Interviewer: What surface does this minibinder cover?

Designer: A patch on a bacterial transcriptional regulator of the HxlR family, where helices rich in arginine and lysine lie beside a loop of valine and prolines.

Interviewer: Here is the target sequence: MSTHVEARFFQCPVDAGLALMAGKWKPRLLWKLYRYQTMRFGQFKRMLPDITDKMLTQQLRELEADGLITRRVYPVVPPKVEYTLSAFGKTLEPVIAAIATWGETHEQEIRSHLELHDVALQEKSS

And the starting binder, of 80 residues: LEGYEYTEDDIKVFSLLETAIEFGDTALAIDALRNAARDGAPKESLAVFAEYIEEQRDELGDSVNIDWDRVLAIVRRLAQ

Modelled complex:
């Protein structure tokens, strides 16, 4: 069987634009950093309570490895770790902001469609 | 916190506890401690978390909306 995924990477500009930041969590994490500038692990968890600690750890590691965020360790007691956008990460702001604006503008319609397509979602929302 | 060597997991728990105290979020503090214990945090780590919480209670007291007695009871039980 053919392996199509790698061969089609970057054939579309949208694929390139999504390569480092797409997924359920990364745009949401980047949005918090655009809004609040500096974030700690606990602050992310409080603002995104549906993410698990393991998933948050992995997502932050990937964003750092891809050069979108910077991790700084402060040698205080107890140690503190803070995350900020890198210079490269800041270039994504117009994209993430557009996603946020569309979501805010259409929140009720988006919610309505999710409830119509998912009986389990409708049960949880009751 | 006497020459204790903090792990990456400890630092994440401290970040959660600090955030919980900052926002007066007792549930976040309790969840952080219970999850740490379930994930295998050593007794030494749980004792250090308890010490941190005691220090924050002594410094902040009623200035933040944290149920200190409840949080301390939970972490002390987990550290036994």
């Amino acid at each position: 069987m053919s392996t199509h995924v790698e061969a089609r990477f970057f054939q579309c500009p949208v694929d390139a634009g999504l390569a480092l930041m797409a997924g359920k969590w990364k745009p949401r994490l980047l949005w918090k950093l655009y809004r609040y500038q500096t974030m700690r692990f606990g602050q992310f968890k409080r603002m995104l309570p549906d993410i698990t600690d393991k998933m948050l750890t992995q997502q932050l590691r990937e964003l750092e490895a891809d050069g979108l965020i910077t991790r700084r360790v402060y040698p205080v007691v107890p140690p503190k770790v803070e995350y900020t956008l890198s210079a490269f990460g800041k270039t994504l702001e117009p994209v993430i902001a557009a996603i946020a604006t569309w979501g805010e503008t259409h929140e009720q319609e988006i919610r309505s469609h999710l409830e119509l397509h998912d009986v389990a979602l409708q049960e949880k929302s009751s | 916190l006497e020459g204790y060597e903090y792990t990456e997991d400890d630092i994440k728990v401290f970040s959660l506890l600090e955030t919980a105290i900052e926002f007066g979020d007792t549930a976040l503090a309790i969840d952080a401690l219970r999850n740490a214990a379930r994930d295998g945090a050593p007794k030494e780590s749980l004792a250090v978390f308890a010490e941190y919480i005691e220090e924050q209670r002594d410094e902040l007291g009623d200035s933040v909306n944290i149920d200190w007695d409840r949080v301390l009871a939970i972490v002390r039980r987990l550290a036994q």

How do they meet?

Designer: The binder's first helix lies across target F41 and G42. Its acidic residues pair with basic ones on the target, while binder Y6, F14 and Y52 gather around target P78. Every gain, loss or unchanged result I describe is a computational estimate, as is every structure, and none is a measurement.

Interviewer: The first step swaps I11->Y and K12->I in the binder. What happens?

Designer: Predicted binding is essentially unchanged, so the start remains the running best. Tyrosine rests on target P79 and V81, as isoleucine does. I12 keeps contact with target F41 and T57, giving up a hydrogen bond to T57 but removing a positive charge near target R61. Those effects may cancel.

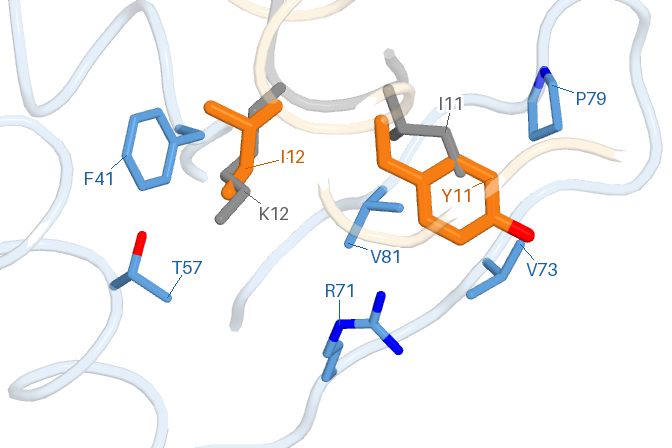
I11->Y and K12->I near target F41, T57, P79 and V81, with old side chains gray, new ones orange and target residues blue. The close-ups each come from a single predicted structure, whose polar contacts are dashed; a bond that most other predictions lack is treated as absent in the text.

Interviewer: What about Y6->L with T19->M?

Designer: A large predicted loss, with no reliable placement of the binder. In the running best, Y6 lies against target P78 and P79, while T19 sits on target G42 and hydrogen bonds to the Q43 backbone. Methionine is longer and lacks the hydroxyl, but either swap could be responsible.

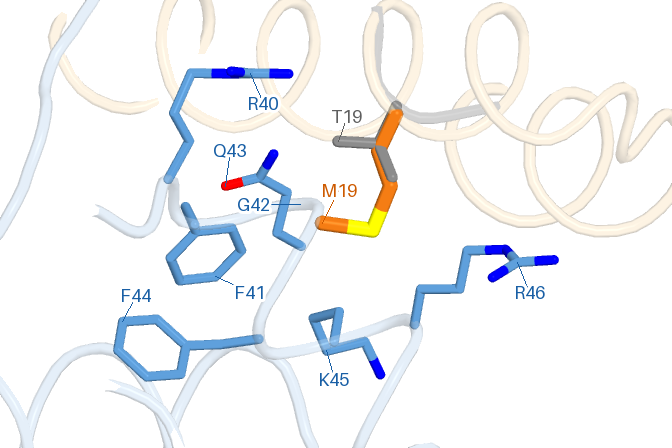
T19->M laid onto the earlier design's pose, near target G42, Q43 and R46.

Interviewer: And F14->Y with F23->D?

Designer: That pair is predicted to weaken binding. Y14 still touches target P78. D23 adds a salt bridge to target R46, and binder T19 gains a hydrogen bond to target R40, but binder D25 loses its own bridge to R46. The new acid may simply displace an existing partner.

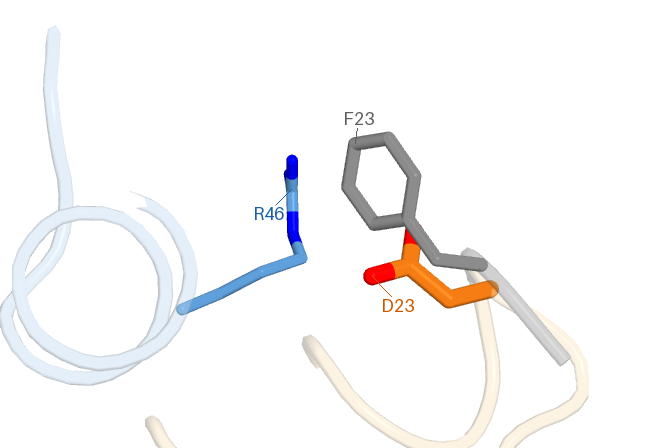
F23->D beside target R46.

Interviewer: How do K12->L and S15->V fare?

Designer: They bring a large predicted loss and leave the binder's position uncertain. The original S15 hydrogen bonds to the backbone of target F41 and G42, which valine's branched, nonpolar side chain cannot do. That is a plausible cause, though the swap at 12 may contribute.

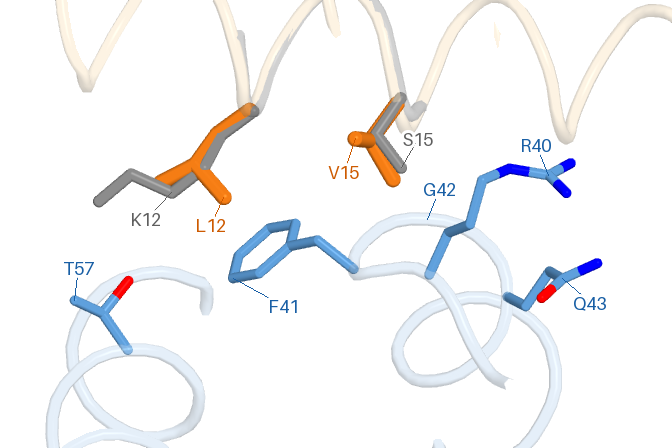
S15->V and K12->L laid onto the earlier pose, near target F41, G42 and T57.

Interviewer: Next is L16->F with D25->T.

Designer: Binding is predicted to weaken sharply, and no dependable complex emerges. L16 normally fits against target F41, G42 and K45, where a rigid ring might be too bulky. Threonine also removes the charge that pairs binder D25 with target R46.

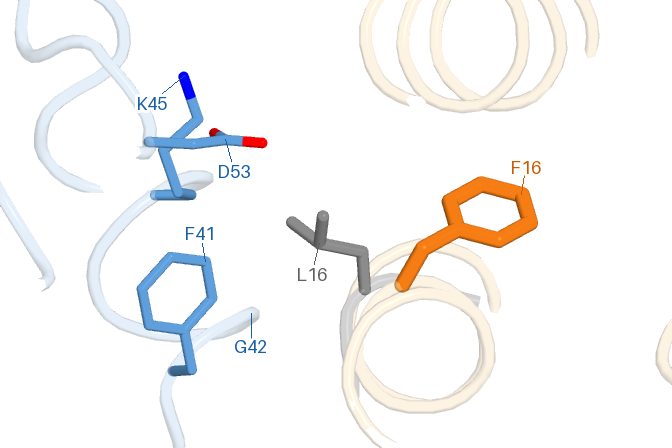
L16->F laid onto the earlier pose, among target F41, G42, K45 and D53.

Interviewer: What do K12->T and L16->H do?

Designer: They give a predicted loss. T12 keeps target F41 but loses the hydrogen bond to T57. H16 gains a hydrogen bond to target D53 while leaving G42. The new polar contact apparently does not repay what the pair gives up.

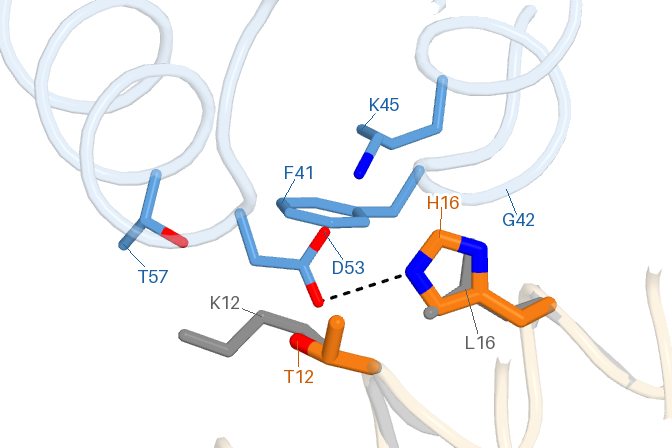
L16->H and K12->T with target F41, G42, K45, D53 and T57.

Interviewer: Suppose the swaps are L1->F and D25->Y.

Designer: The predicted loss is large, without a trustworthy binding arrangement. L1 only grazes target V77 and P78 beforehand, whereas D25 has its salt bridge to target R46. I suspect the missing acid, although neither swap is isolated.

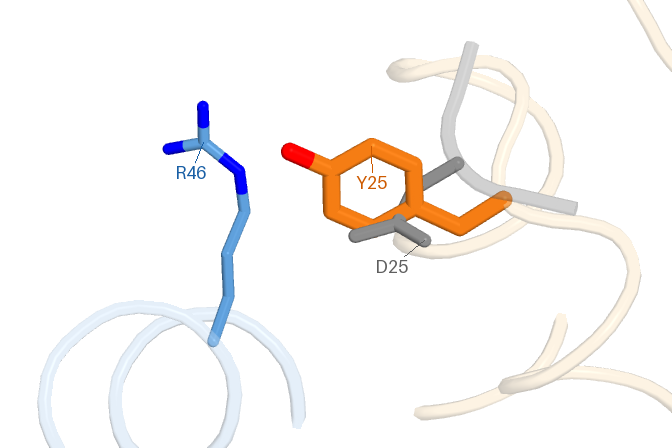
D25->Y beside target R46.

Interviewer: And K12->R with E22->I?

Designer: Predicted binding stays about level, and neither swap is kept. Arginine behaves like lysine, touching target F41 and hydrogen bonding to T57, with its charge still near R61. I22 gives up the salt bridge to target R40, which may be tolerable because binder E18 also pairs with that arginine.

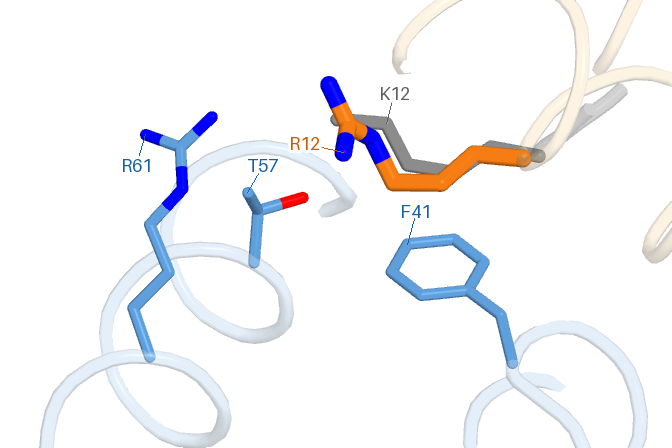
K12->R with target F41, T57 and R61.

Interviewer: What comes of T19->K and L28->R?

Designer: A steep predicted loss, with the binder no longer convincingly placed. Both original residues lean on target R46. Putting two long, positive side chains beside that arginine probably causes repulsion, and perhaps crowding.

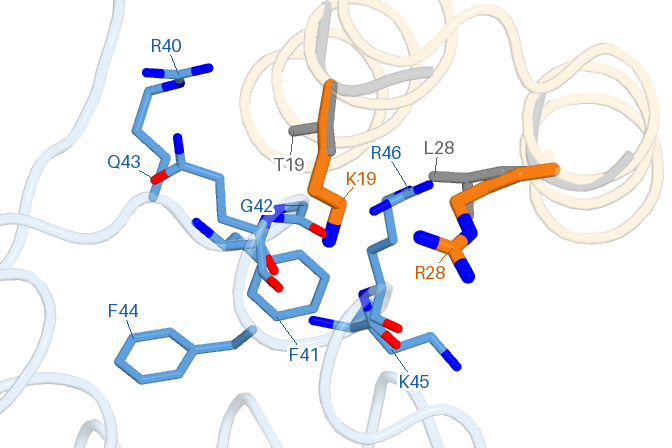
T19->K and L28->R laid onto the earlier pose, near target G42, Q43, K45 and R46.

Interviewer: How about Y6->I and F14->V?

Designer: This step is predicted to weaken binding greatly, and its contacts cannot be read reliably. Both original rings lie against target P78, with Y6 also reaching P79. Aromatic faces pack well on proline, and smaller branched side chains may not cover it.

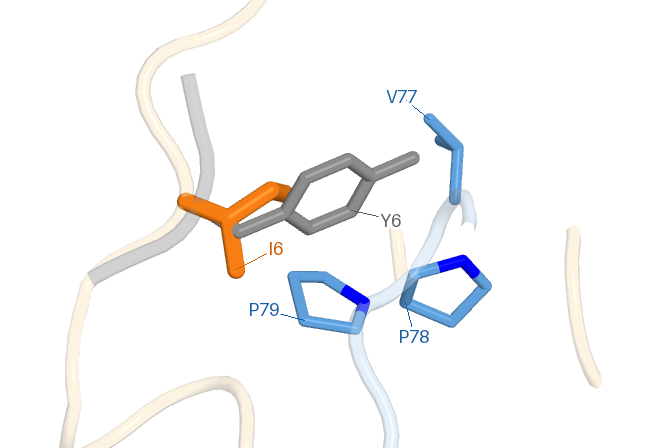
Y6->I beside target V77, P78 and P79.

Interviewer: Still working from the start, what about K12->P and E59->K?

Designer: A predicted gain, making this the running best. P12 keeps contact with target F41 and removes the charge near R61, at the cost of the T57 hydrogen bond. Binder S15 now also packs against F41, while T19 loses its bond to the target Q43 backbone. Proline can be tolerated near a helix's beginning and may let this one settle differently. Binder position 59 makes no lasting target contact either way, but I cannot exclude an indirect contribution.

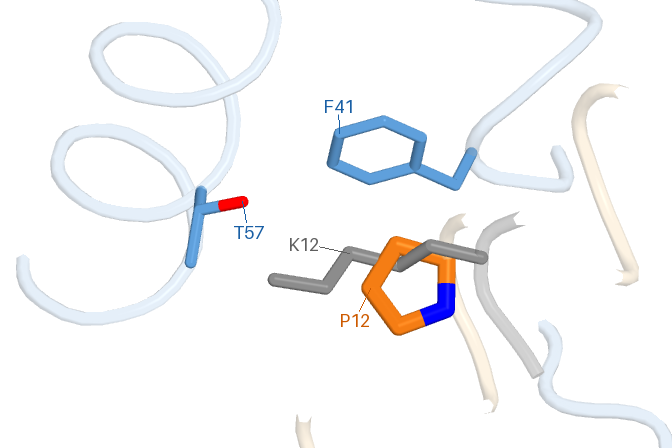
K12->P with target F41 and T57.

Interviewer: On that design, what do I11->L and F23->H do?

Designer: They are predicted to strengthen binding, and both carry forward. L11 covers target P79 and V81 as before, and H23 keeps a ring against target R46. Binder Y6 loses a contact with target V77. These contacts do not explain the gain.

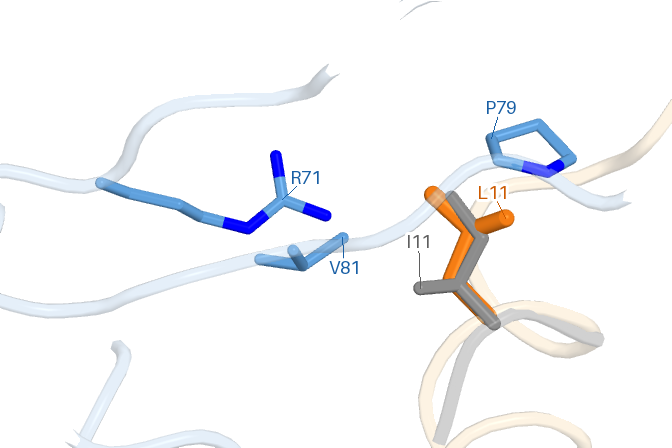
I11->L with target R71, P79 and V81.

Interviewer: Then L28->F and L46->F, both in the binder?

Designer: There is a predicted gain, and the running best takes both. By now L28 only brushes target K45, whereas F28 lies against K45 and R46, plausibly covering their long hydrocarbon stems. Binder Y4 gains contacts with target V77 and P78, while binder Y6 leaves P78 and binder N35 loses a hydrogen bond to target D53. Binder position 46 stays without a consistent target contact, yet the credit belongs to the pair.

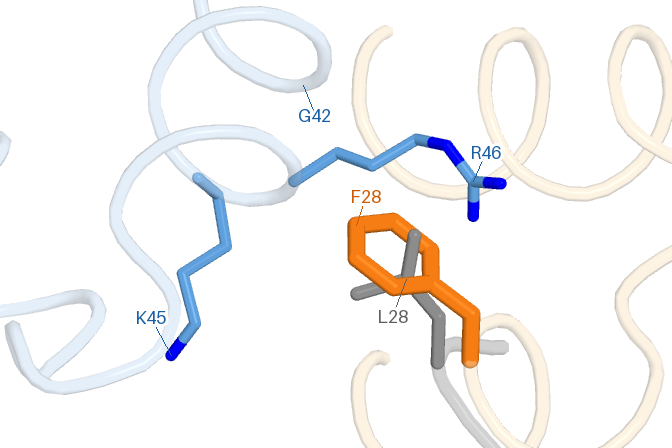
L28->F with target G42, K45 and R46.

Interviewer: What follows from Y4->L and F14->M?

Designer: A large predicted loss, with no well-defined complex. Y4 covers target V77 and P78 in the running best, and F14 also meets P78. Both replacements are hydrophobic, which suggests that ring shape matters here beyond greasiness alone.

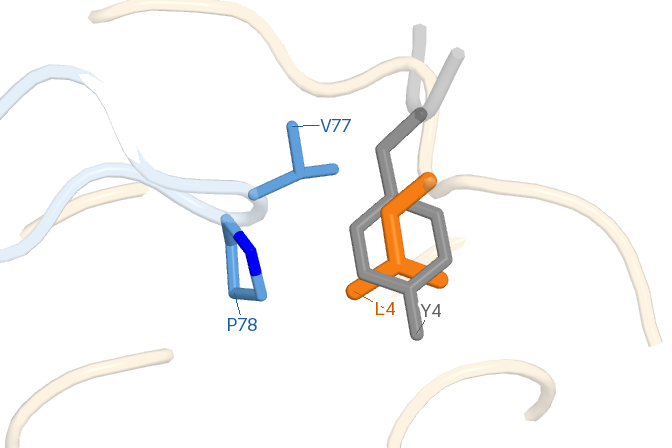
Y4->L laid onto the earlier pose, beside target V77 and P78.

Interviewer: And G3->F with D39->Q?

Designer: Binding is predicted to weaken greatly. F3 just grazes target V77, where glycine has no stable contact, and Q39 touches target K54 as aspartate does. The contacts hardly explain so large a drop. Losing glycine's flexibility or a negative charge near the lysine might matter.

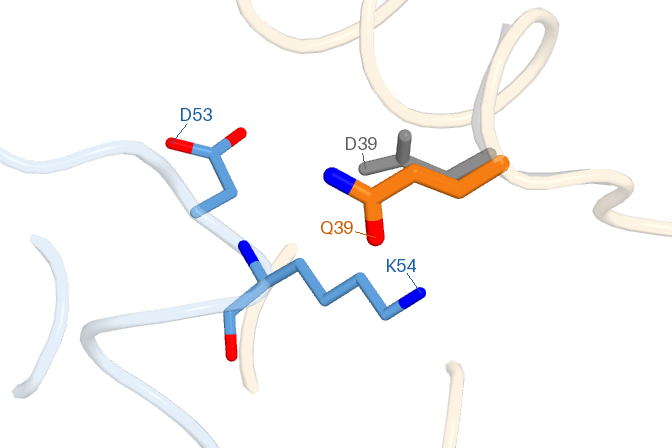
D39->Q with target D53 and K54.

Interviewer: What about E8->P and E22->R?

Designer: They produce a large predicted loss, and the binder finds no credible seat. The swaps remove the acids that pair with target R71 and R40, respectively. Arginine could also repel R40, and proline could distort the binder's backbone.

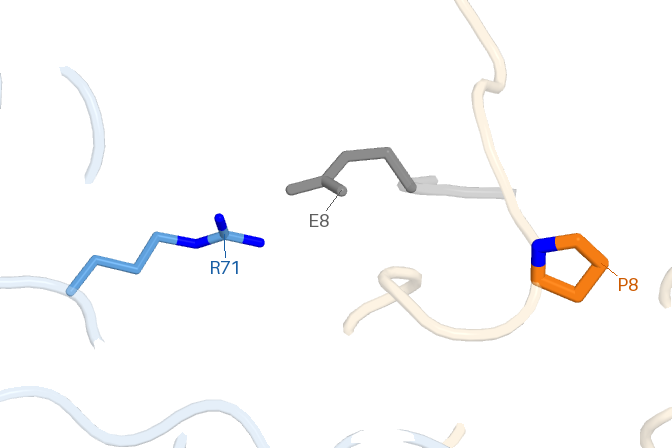
E8->P laid onto the earlier pose, beside target R71.

Interviewer: Which design is best overall?

Designer: The one carrying I11->L, K12->P, F23->H, L28->F, L46->F and E59->K. It shows a large predicted gain over the start, with a confidently modelled interface.

Its sequence is: LEGYEYTEDDLPVFSLLETAIEHGDTAFAIDALRNAARDGAPKESFAVFAEYIEEQRDKLGDSVNIDWDRVLAIVRRLAQ

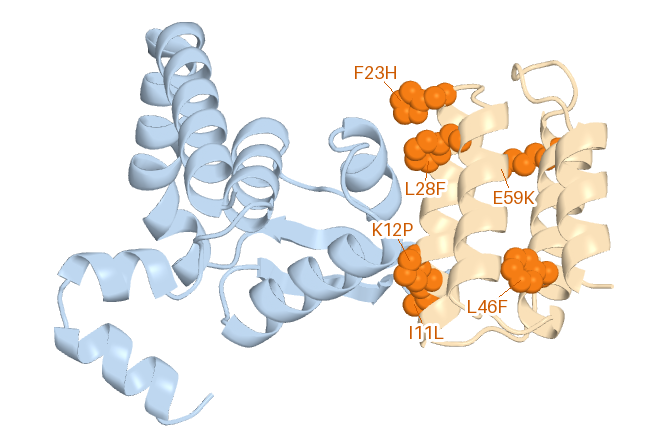
The final complex, with the target pale blue, the binder pale orange and side chains that differ from the start as orange spheres.

Interviewer: So what does this target want from a binder?

Designer: The predictions favor aromatic rings at binder positions 4, 6, 14 and 52 around the target's V77 to P79 loop, with leucine at 11 against target P79 and V81. Over target F41 and G42, they favor binder P12, S15, L16 and T19, side chains of modest size, with the serine bonding to the target backbone. Binder H23 and F28 put rings against target R46, the histidine also hydrogen bonding to it.

Around that core they favor acids: binder E8 for target R71, D9 for R61, E18 for R40 and K80, and D25 for R46. Binder E22 also pairs with R40 but looks more dispensable.

Since every step pairs two swaps, these preferences are inferences. They argue against stripping rings from the proline loop's partners, enlarging binder positions 15, 16 or 19, removing the acid at 25, or aiming positive charges at target R40 and R46.